User: The target is a helix-turn-helix type 11 domain-containing protein from Vibrio.

Target sequence: MQNKTRSGIANYKRLYLLSLIDSGVNTVPLLEAKTGMGRRTIQALIKSLVDLDVELNRVGSDRTGWYEITSWGFISKEYIQINLQHIKGVL

Starting binder: SELERAYREAARAFALAVAAHIRGDEDAVLRYLGRGWQILGRVVEEHPDDEEARQRVLEIHREAERRFEEREGPDGLATRLVRDFREAVAQ

Predicted structure:
């Protein structure tokens, strides 16, 4: 059984952001619009994805640059796709 | 050409975003805006010295911005997002 901790919630936020970026919601302003999270929170979560060996390519300015996932690292894209409703439900 | 294909695909993505807006599908609007931006952002990134390409990209964003402004006004979310993209290209 898994308990919700602050660290665990952050992991589900990371998974959700990855699903959004993969679907085309790929700039900080677009992510803000979709999630309601602030710019600082989104950027911190994206930066932390390196801890999961996730690699993103960032192009353009800090404000409007877009992200492309170049490596999923330890993350299963299939797991996110199948379990998206669960991931969203935890948040 | 490759560039003309990119321009057509980005314009189509923005047209799909407008269509999504008309049907009230806010998530689809964000996904199509992201797709259009990624296509055009890549053109600017891969052709940094091509002023004609830069102007073509700006024109496509201006048209999309105009179409959203017609439907939601200058302060609407999609209008502001497209304007931000255009301004990032124009610097």
């Amino acid at each position: 059984m898994q308990n919700k901790t602050r660290s665990g919630i952050a992991n589900y936020k990371r998974l959700y952001l990855l699903s959004l970026i993969d679907s085309g919601v790929n700039t900080v302003p677009l992510l803000e619009a979709k999630t309601g999270m602030g710019r600082r929170t989104i950027q911190a979560l994206i930066k932390s994805l390196v801890d999961l060996d996730v690699e993103l390519n960032r192009v353009g300015s800090d404000r409007t640059g877009w992200y492309e996932i170049t490596s999923w690292g330890f993350i299963s894209k299939e797991y996110i796709q199948i379990n998206l409703q669960h991931i969203k439900g935890v948040l | 050409s490759e560039l003309e294909r990119a321009y057509r695909e980005a314009a189509r993505a923005f047209a799909l975003a407008v269509a999504a807006h008309i049907r009230g599908d806010e998530d689809a609007v964000l996904r199509y805006l992201g797709r259009g931006w990624q296509i055009l952002g890549r053109v600017v990134e891969e052709h940094p010295d091509d002023e004609e390409a830069r102007q073509r990209v700006l024109e496509i964003h201006r048209e999309a911005e105009r179409r959203f402004e017609e439907r939601e006004g200058p302060d609407g979310l999609a209008t502001r997002l497209v304007r931000d993209f255009r301004e990032a290209v124009a610097q």

Reply: All structures and outcomes discussed here are computed predictions, and none has been checked by experiment.

User: Which way does affinity move with the binder substitutions R31→L and L33→Y?

Reply: Sharply downward, by prediction. In the starting design, binder R31 rests against target S23, and binder L33 against target L30. The variant has no reliable placement on the target, and neither substitution can be blamed alone. The starting design remains the current lead.

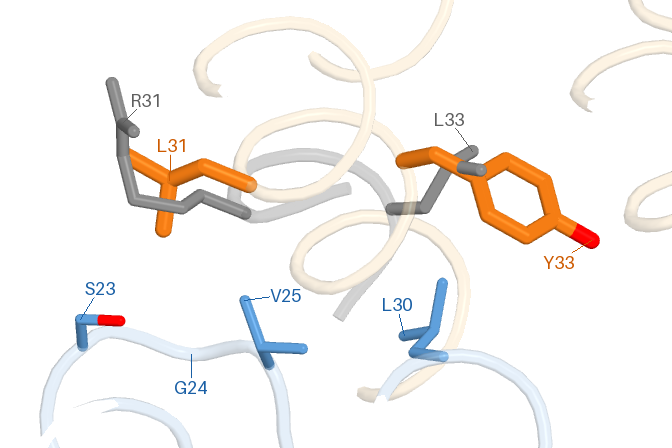
R31→L and L33→Y, with old side chains in gray, new ones in orange, and target S23, G24, V25 and L30 in blue. Each close-up shows one of several predicted models, with close polar atoms joined by dashes; only those that persist from model to model count as bonds in the text.

User: Is the I60→V variant a poorer binder than the current lead?

Reply: No, it is predicted to be about equivalent. Position 60 lies in the binder's third helix, where neither side chain keeps steady contact with the target, so losing one carbon probably matters little. The substitution is not kept.

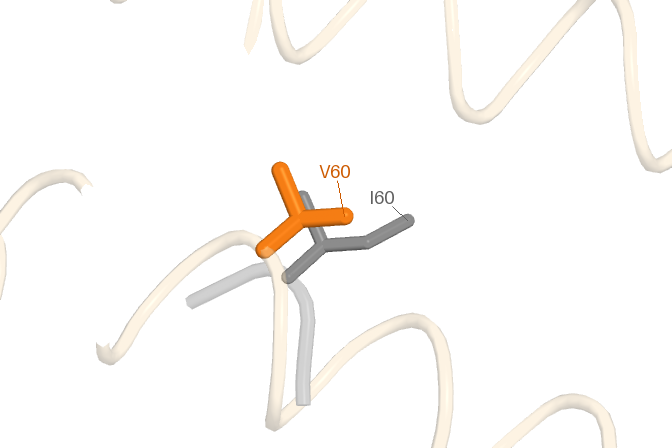
I60→V, with no target residue close enough to be drawn.

User: Should L33→N be considered a gain-of-binding variant?

Reply: No, it loses a great deal of predicted binding. Leucine at 33, in the binder's second helix, offers target L30 a nonpolar partner. Asparagine is polar and likely a poor match for that side chain, and no dependable complex emerges.

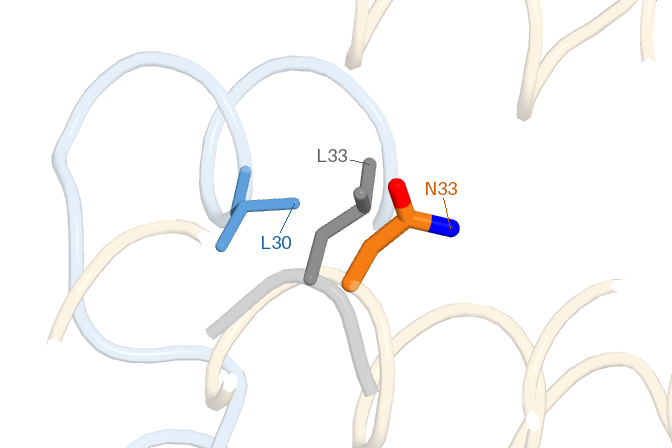
L33→N beside target L30.

User: Is the variant with L33→R and R42→H worse at binding than the current lead?

Reply: Yes, it is modelled as far worse, with an uncertain position on the target. Besides replacing the leucine that meets target L30, it removes binder R42, which lies against target W66 and forms a salt bridge with target E68. Histidine is shorter and mostly uncharged, so either substitution could be costly.

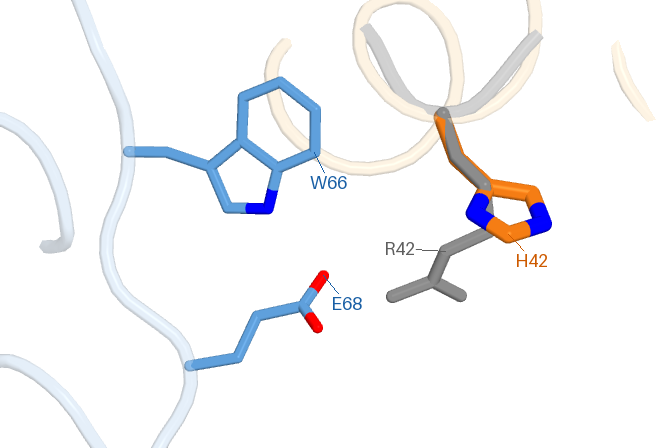
R42→H near target W66 and E68, with the variant laid onto the earlier design's pose.

User: Does the L33→I variant retain less affinity than the current lead?

Reply: Yes, it is expected to retain less, though the drop is smaller than with asparagine. Isoleucine stays nonpolar but branches closer to the backbone, which may alter the fit against target L30 in this design. The modelled complex is too uncertain to confirm that.

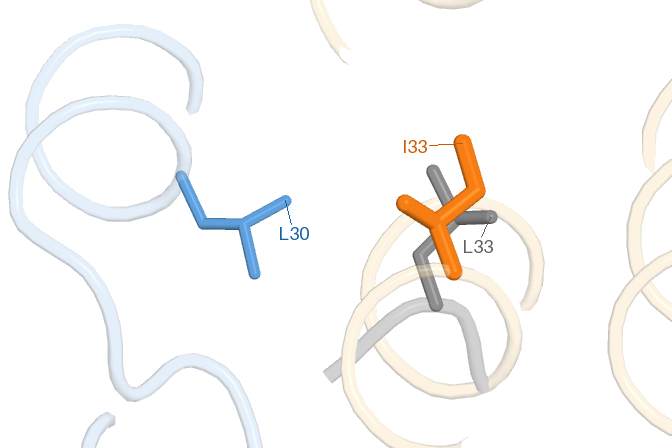
L33→I next to target L30.

User: Tell me what R31→I does to affinity.

Reply: It raises predicted affinity, and this variant becomes the current lead. Both arginine and isoleucine touch target S23 from the second helix, so the contacts alone do not explain the gain. A compact, uncharged side chain may settle there more easily than a long, flexible one.

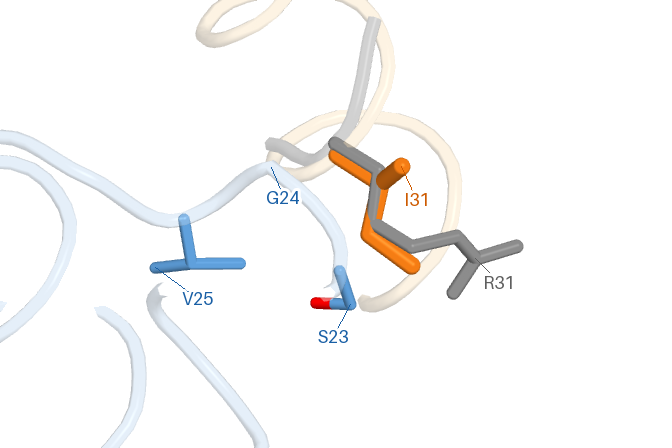
R31→I with target S23, G24 and V25.

User: In which direction does affinity move with A88→L?

Reply: Downward, in the prediction. Binder A88, in the fourth helix, sits against target T64. With leucine there is no trustworthy bound arrangement, which suggests limited room for a larger side chain.

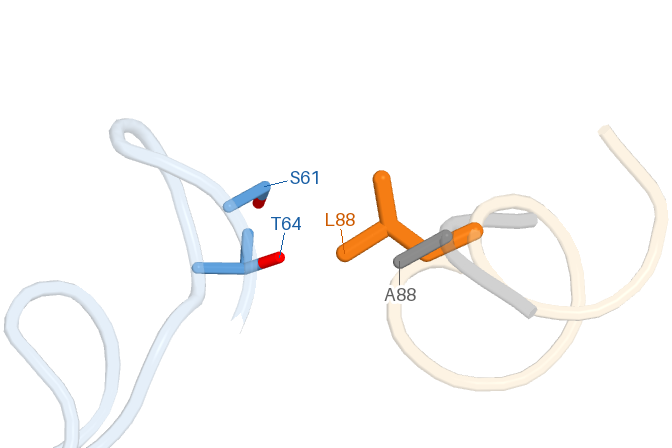
A88→L near target S61 and T64.

User: Is the variant with R42→Y and A88→I a poorer binder than the current lead?

Reply: Yes, it is predicted to be much poorer, and its placement is unresolved. Tyrosine cannot reproduce the salt bridge from binder R42 to target E68, while isoleucine adds bulk where alanine meets target T64. Their separate shares of the loss are unknown.

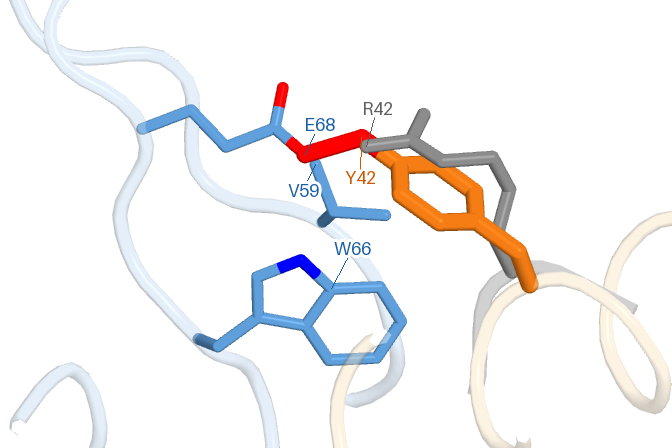
R42→Y with target V59, W66 and E68.

User: Does I31→W count as a gain-of-binding variant?

Reply: No, computed binding falls steeply. Binder I31 fits against target S23, whereas the tryptophan variant finds no convincing fit. Since the site accepts both isoleucine and flexible arginine, the broad, rigid ring may be the obstacle.

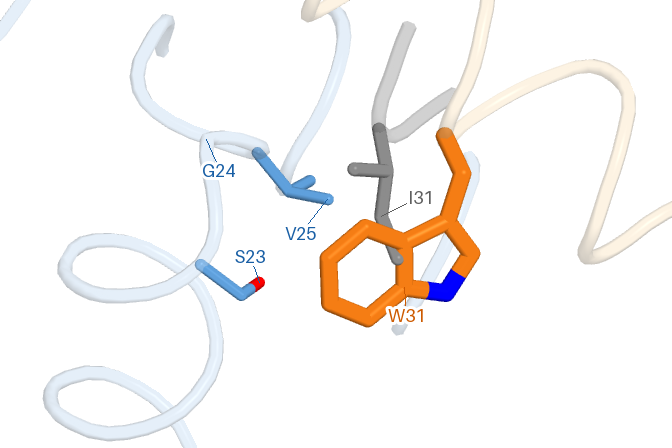
I31→W beside target S23, G24 and V25.

User: Is the W37→L variant worse at binding than the current lead?

Reply: Yes, far worse by prediction. Binder W37, in the second helix, makes a hydrogen bond to the backbone of target T64. Leucine has neither the ring NH that donates this bond nor the broad aromatic surface, which may be why no reliable complex appears.

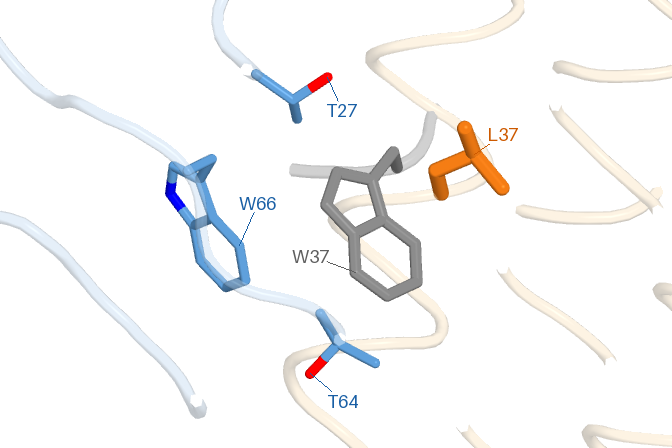
W37→L among target T27, T64 and W66.

User: Does G41→A leave less affinity than the current lead has?

Reply: Yes, it is expected to leave less. Binder G41 only grazes target W66, and with alanine the binding arrangement becomes doubtful. Glycine may let the second helix approach that ring more closely than even a methyl group allows.

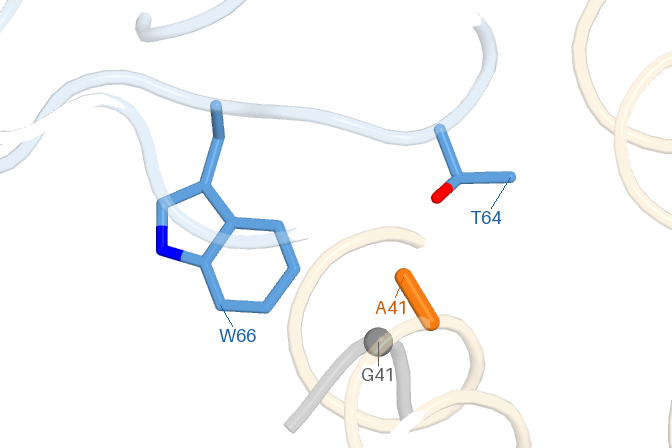
G41→A near target T64 and W66.

User: Tell me what R35→Y and R42→Y together do to affinity.

Reply: They greatly lower predicted affinity, leaving no well-defined complex. Binder R35 makes a hydrogen bond to the backbone of target S23, and binder R42 engages target W66 and E68. Tyrosines remove both positive charges and add stiff rings, plausibly disrupting either site or both.

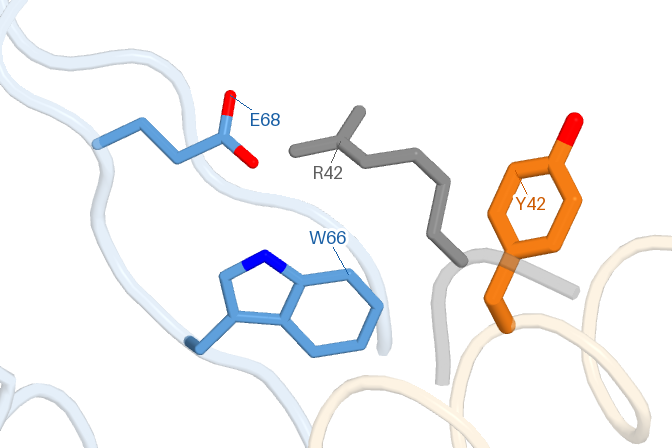
R42→Y beside target W66 and E68.

User: Which way does affinity go with G34→L and F85→W?

Reply: Far downward, as modelled. Binder G34 lightly brushes target G24, N26 and L30, while binder F85 leans on target L30. Both substitutions add bulk, so crowding is plausible, but the variant cannot be placed reliably and the two effects cannot be separated.

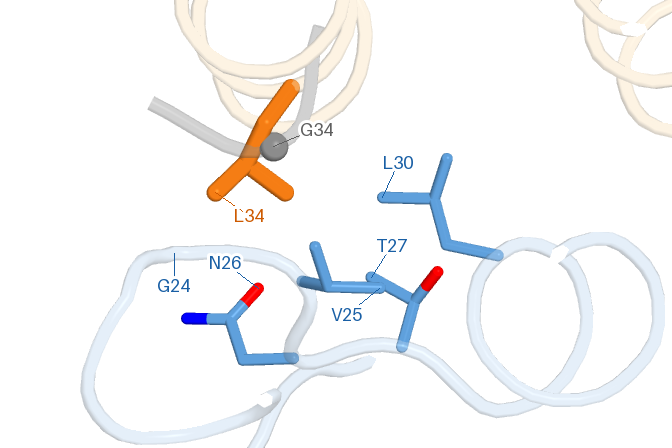
G34→L with target G24, V25, N26, T27 and L30.

User: Is the D84→F variant a poorer binder than the current lead?

Reply: No, it is predicted to be a far better binder, and it becomes the current lead, keeping I31. Aspartate in the fourth helix forms a salt bridge with target R63, whereas phenylalanine packs against target P29, R63 and T64. Covering the nonpolar parts of those residues is probably worth more than the charge pair. Binder E45 also shifts from target V59 to G60.

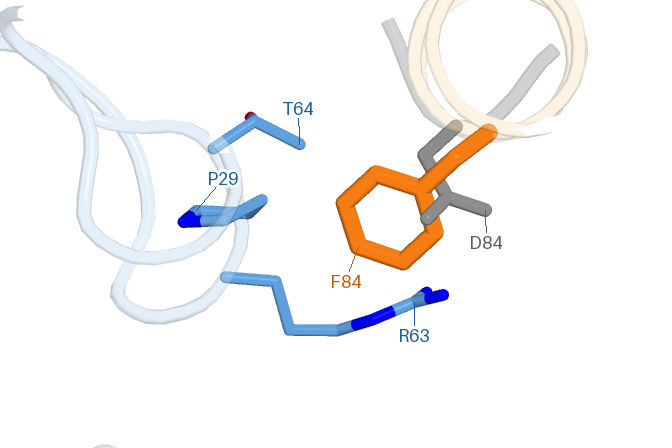
D84→F with target P29, R63 and T64.

User: Should L40→V with L77→Q be considered a gain-of-binding variant?

Reply: Yes, it gains predicted binding, and both substitutions join the current lead. Binder position 40 has no steady target contact before or after, and glutamine at 77 touches target A33 as leucine does. Binder F85 gains contact with target P29, hinting at a subtle repacking, but neither substitution can be credited alone.

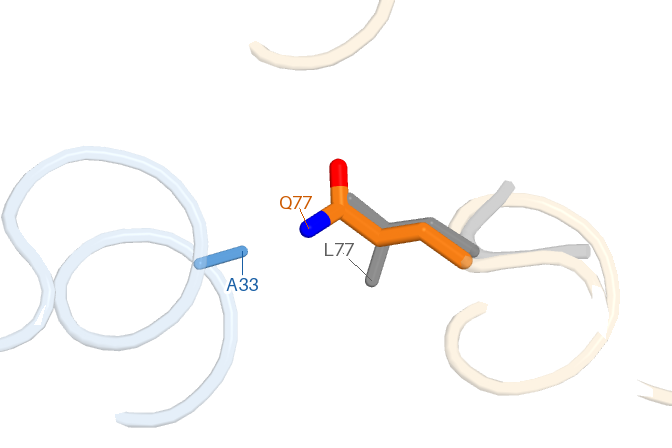
L77→Q next to target A33.

User: Is the A88→G variant worse at binding than the current lead?

Reply: No, it is computed to be about equivalent. Alanine rests on target T64, while glycine only skims target R63 and T64. Binder Q77 loses contact with target A33, and binder F85 with target P29, apparently at little cost. The current lead keeps alanine.

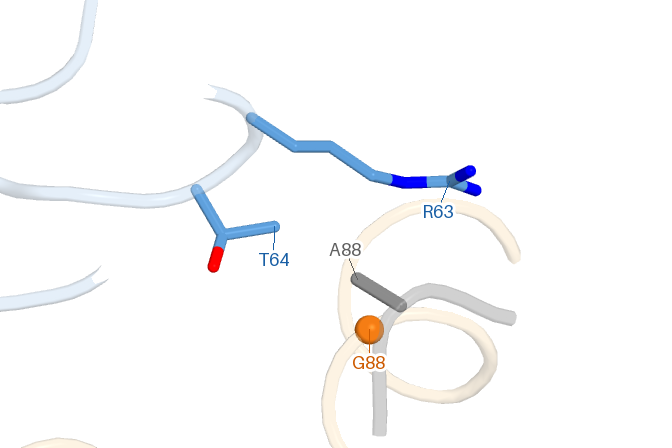
A88→G near target R63 and T64.

User: Does the W37→M variant retain less affinity than the current lead?

Reply: Yes, it retains less in the prediction. Tryptophan lies against target T64 and bonds to its backbone, while methionine merely brushes target L30. Binder D27 also loses its packing against target K34, binder G34 its backbone hydrogen bond to target N26, and binder F85 its contact with target L30. The tryptophan thus seems to brace the wider interface.

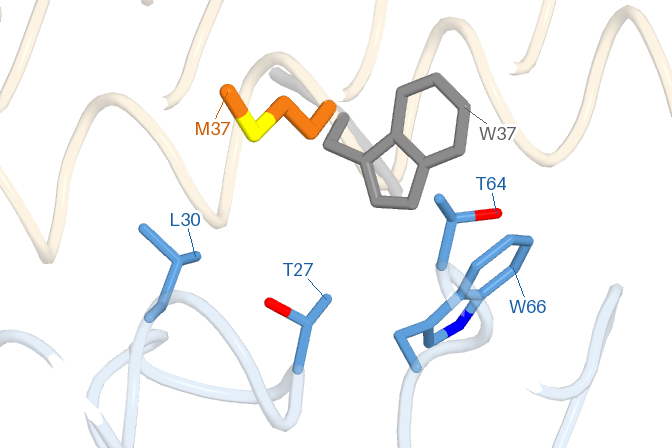
W37→M among target T27, L30, T64 and W66.

User: Tell me what R5→E with A88→G does to affinity.

Reply: The pair leaves predicted affinity about unchanged and is not kept. Binder position 5, in the first helix, has no steady target contact with either charge. Glycine at 88 again trades packing against target T64 for faint contact with target R63 and T64, and binder F85 again parts from target P29.

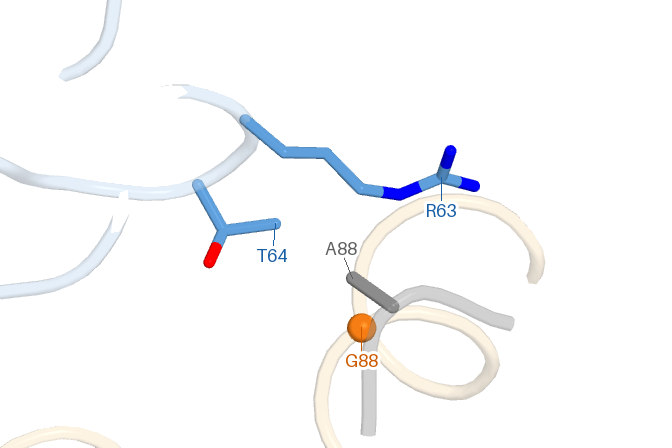
A88→G beside target R63 and T64.

User: Which way does affinity move with L33→I on the current lead?

Reply: It stays roughly put in the prediction, so leucine remains. Isoleucine preserves the contact with target L30. The binder's own L30 gains contact with that residue too, while the bond from binder G34 to target N26 and the contact of binder F85 with target P29 disappear. The same substitution harms the starting design, so the improved interface may be more forgiving.

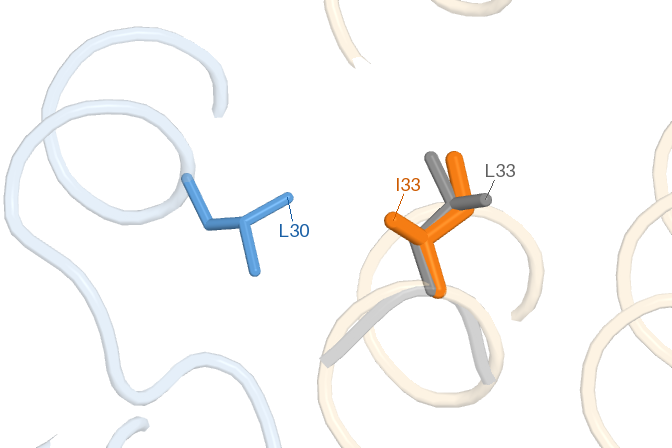
L33→I with target L30.

User: Which design is best overall?

Reply: The one carrying R31→I, L40→V, L77→Q and D84→F. It is predicted to bind far better than the start, with a confidently modelled interface.

Its sequence: SELERAYREAARAFALAVAAHIRGDEDAVLIYLGRGWQIVGRVVEEHPDDEEARQRVLEIHREAERRFEEREGPDGQATRLVRFFREAVAQ

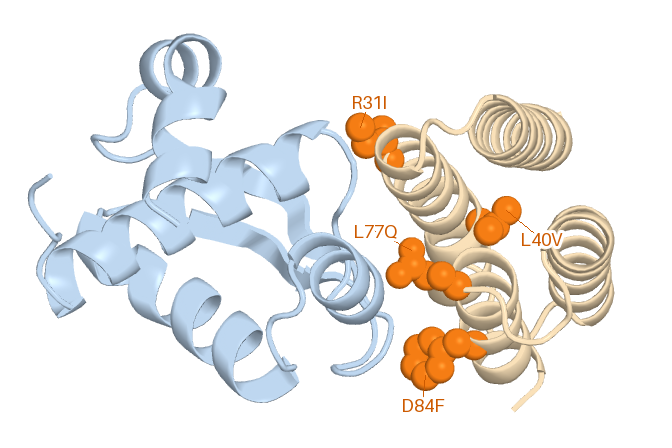
The final complex, with the target in pale blue, the binder in pale orange, and side chains that differ from the start as orange spheres.

User: What does this target want from a binder?

Reply: The predictions favor an interface carried by the binder's second and fourth helices, with nonpolar side chains around target P29 and L30. Binder L33, L81 and F85 cover that patch, and the largest gain comes from an aromatic ring at 84 reaching target P29, R63 and T64. Compact isoleucine suits position 31, beside target S23, and tryptophan suits 37, where it both packs against and bonds to target T64. Binder V40 and Q77 are supported only as a pair.

Polar contacts complete the modelled interface: binder D27 with target K34, binder R35 with the backbone of target S23, binder Q38 with target N26 and E68, and binder R42 with target E68. None of these is varied alone, though every variant replacing R42 fares much worse.

The predictions also favor keeping binder positions 41 and 88 small, and possibly 34. They argue against tryptophan at 31, leucine or methionine at 37, and asparagine at 33, where tyrosine and arginine are also suspect but appear only alongside other substitutions.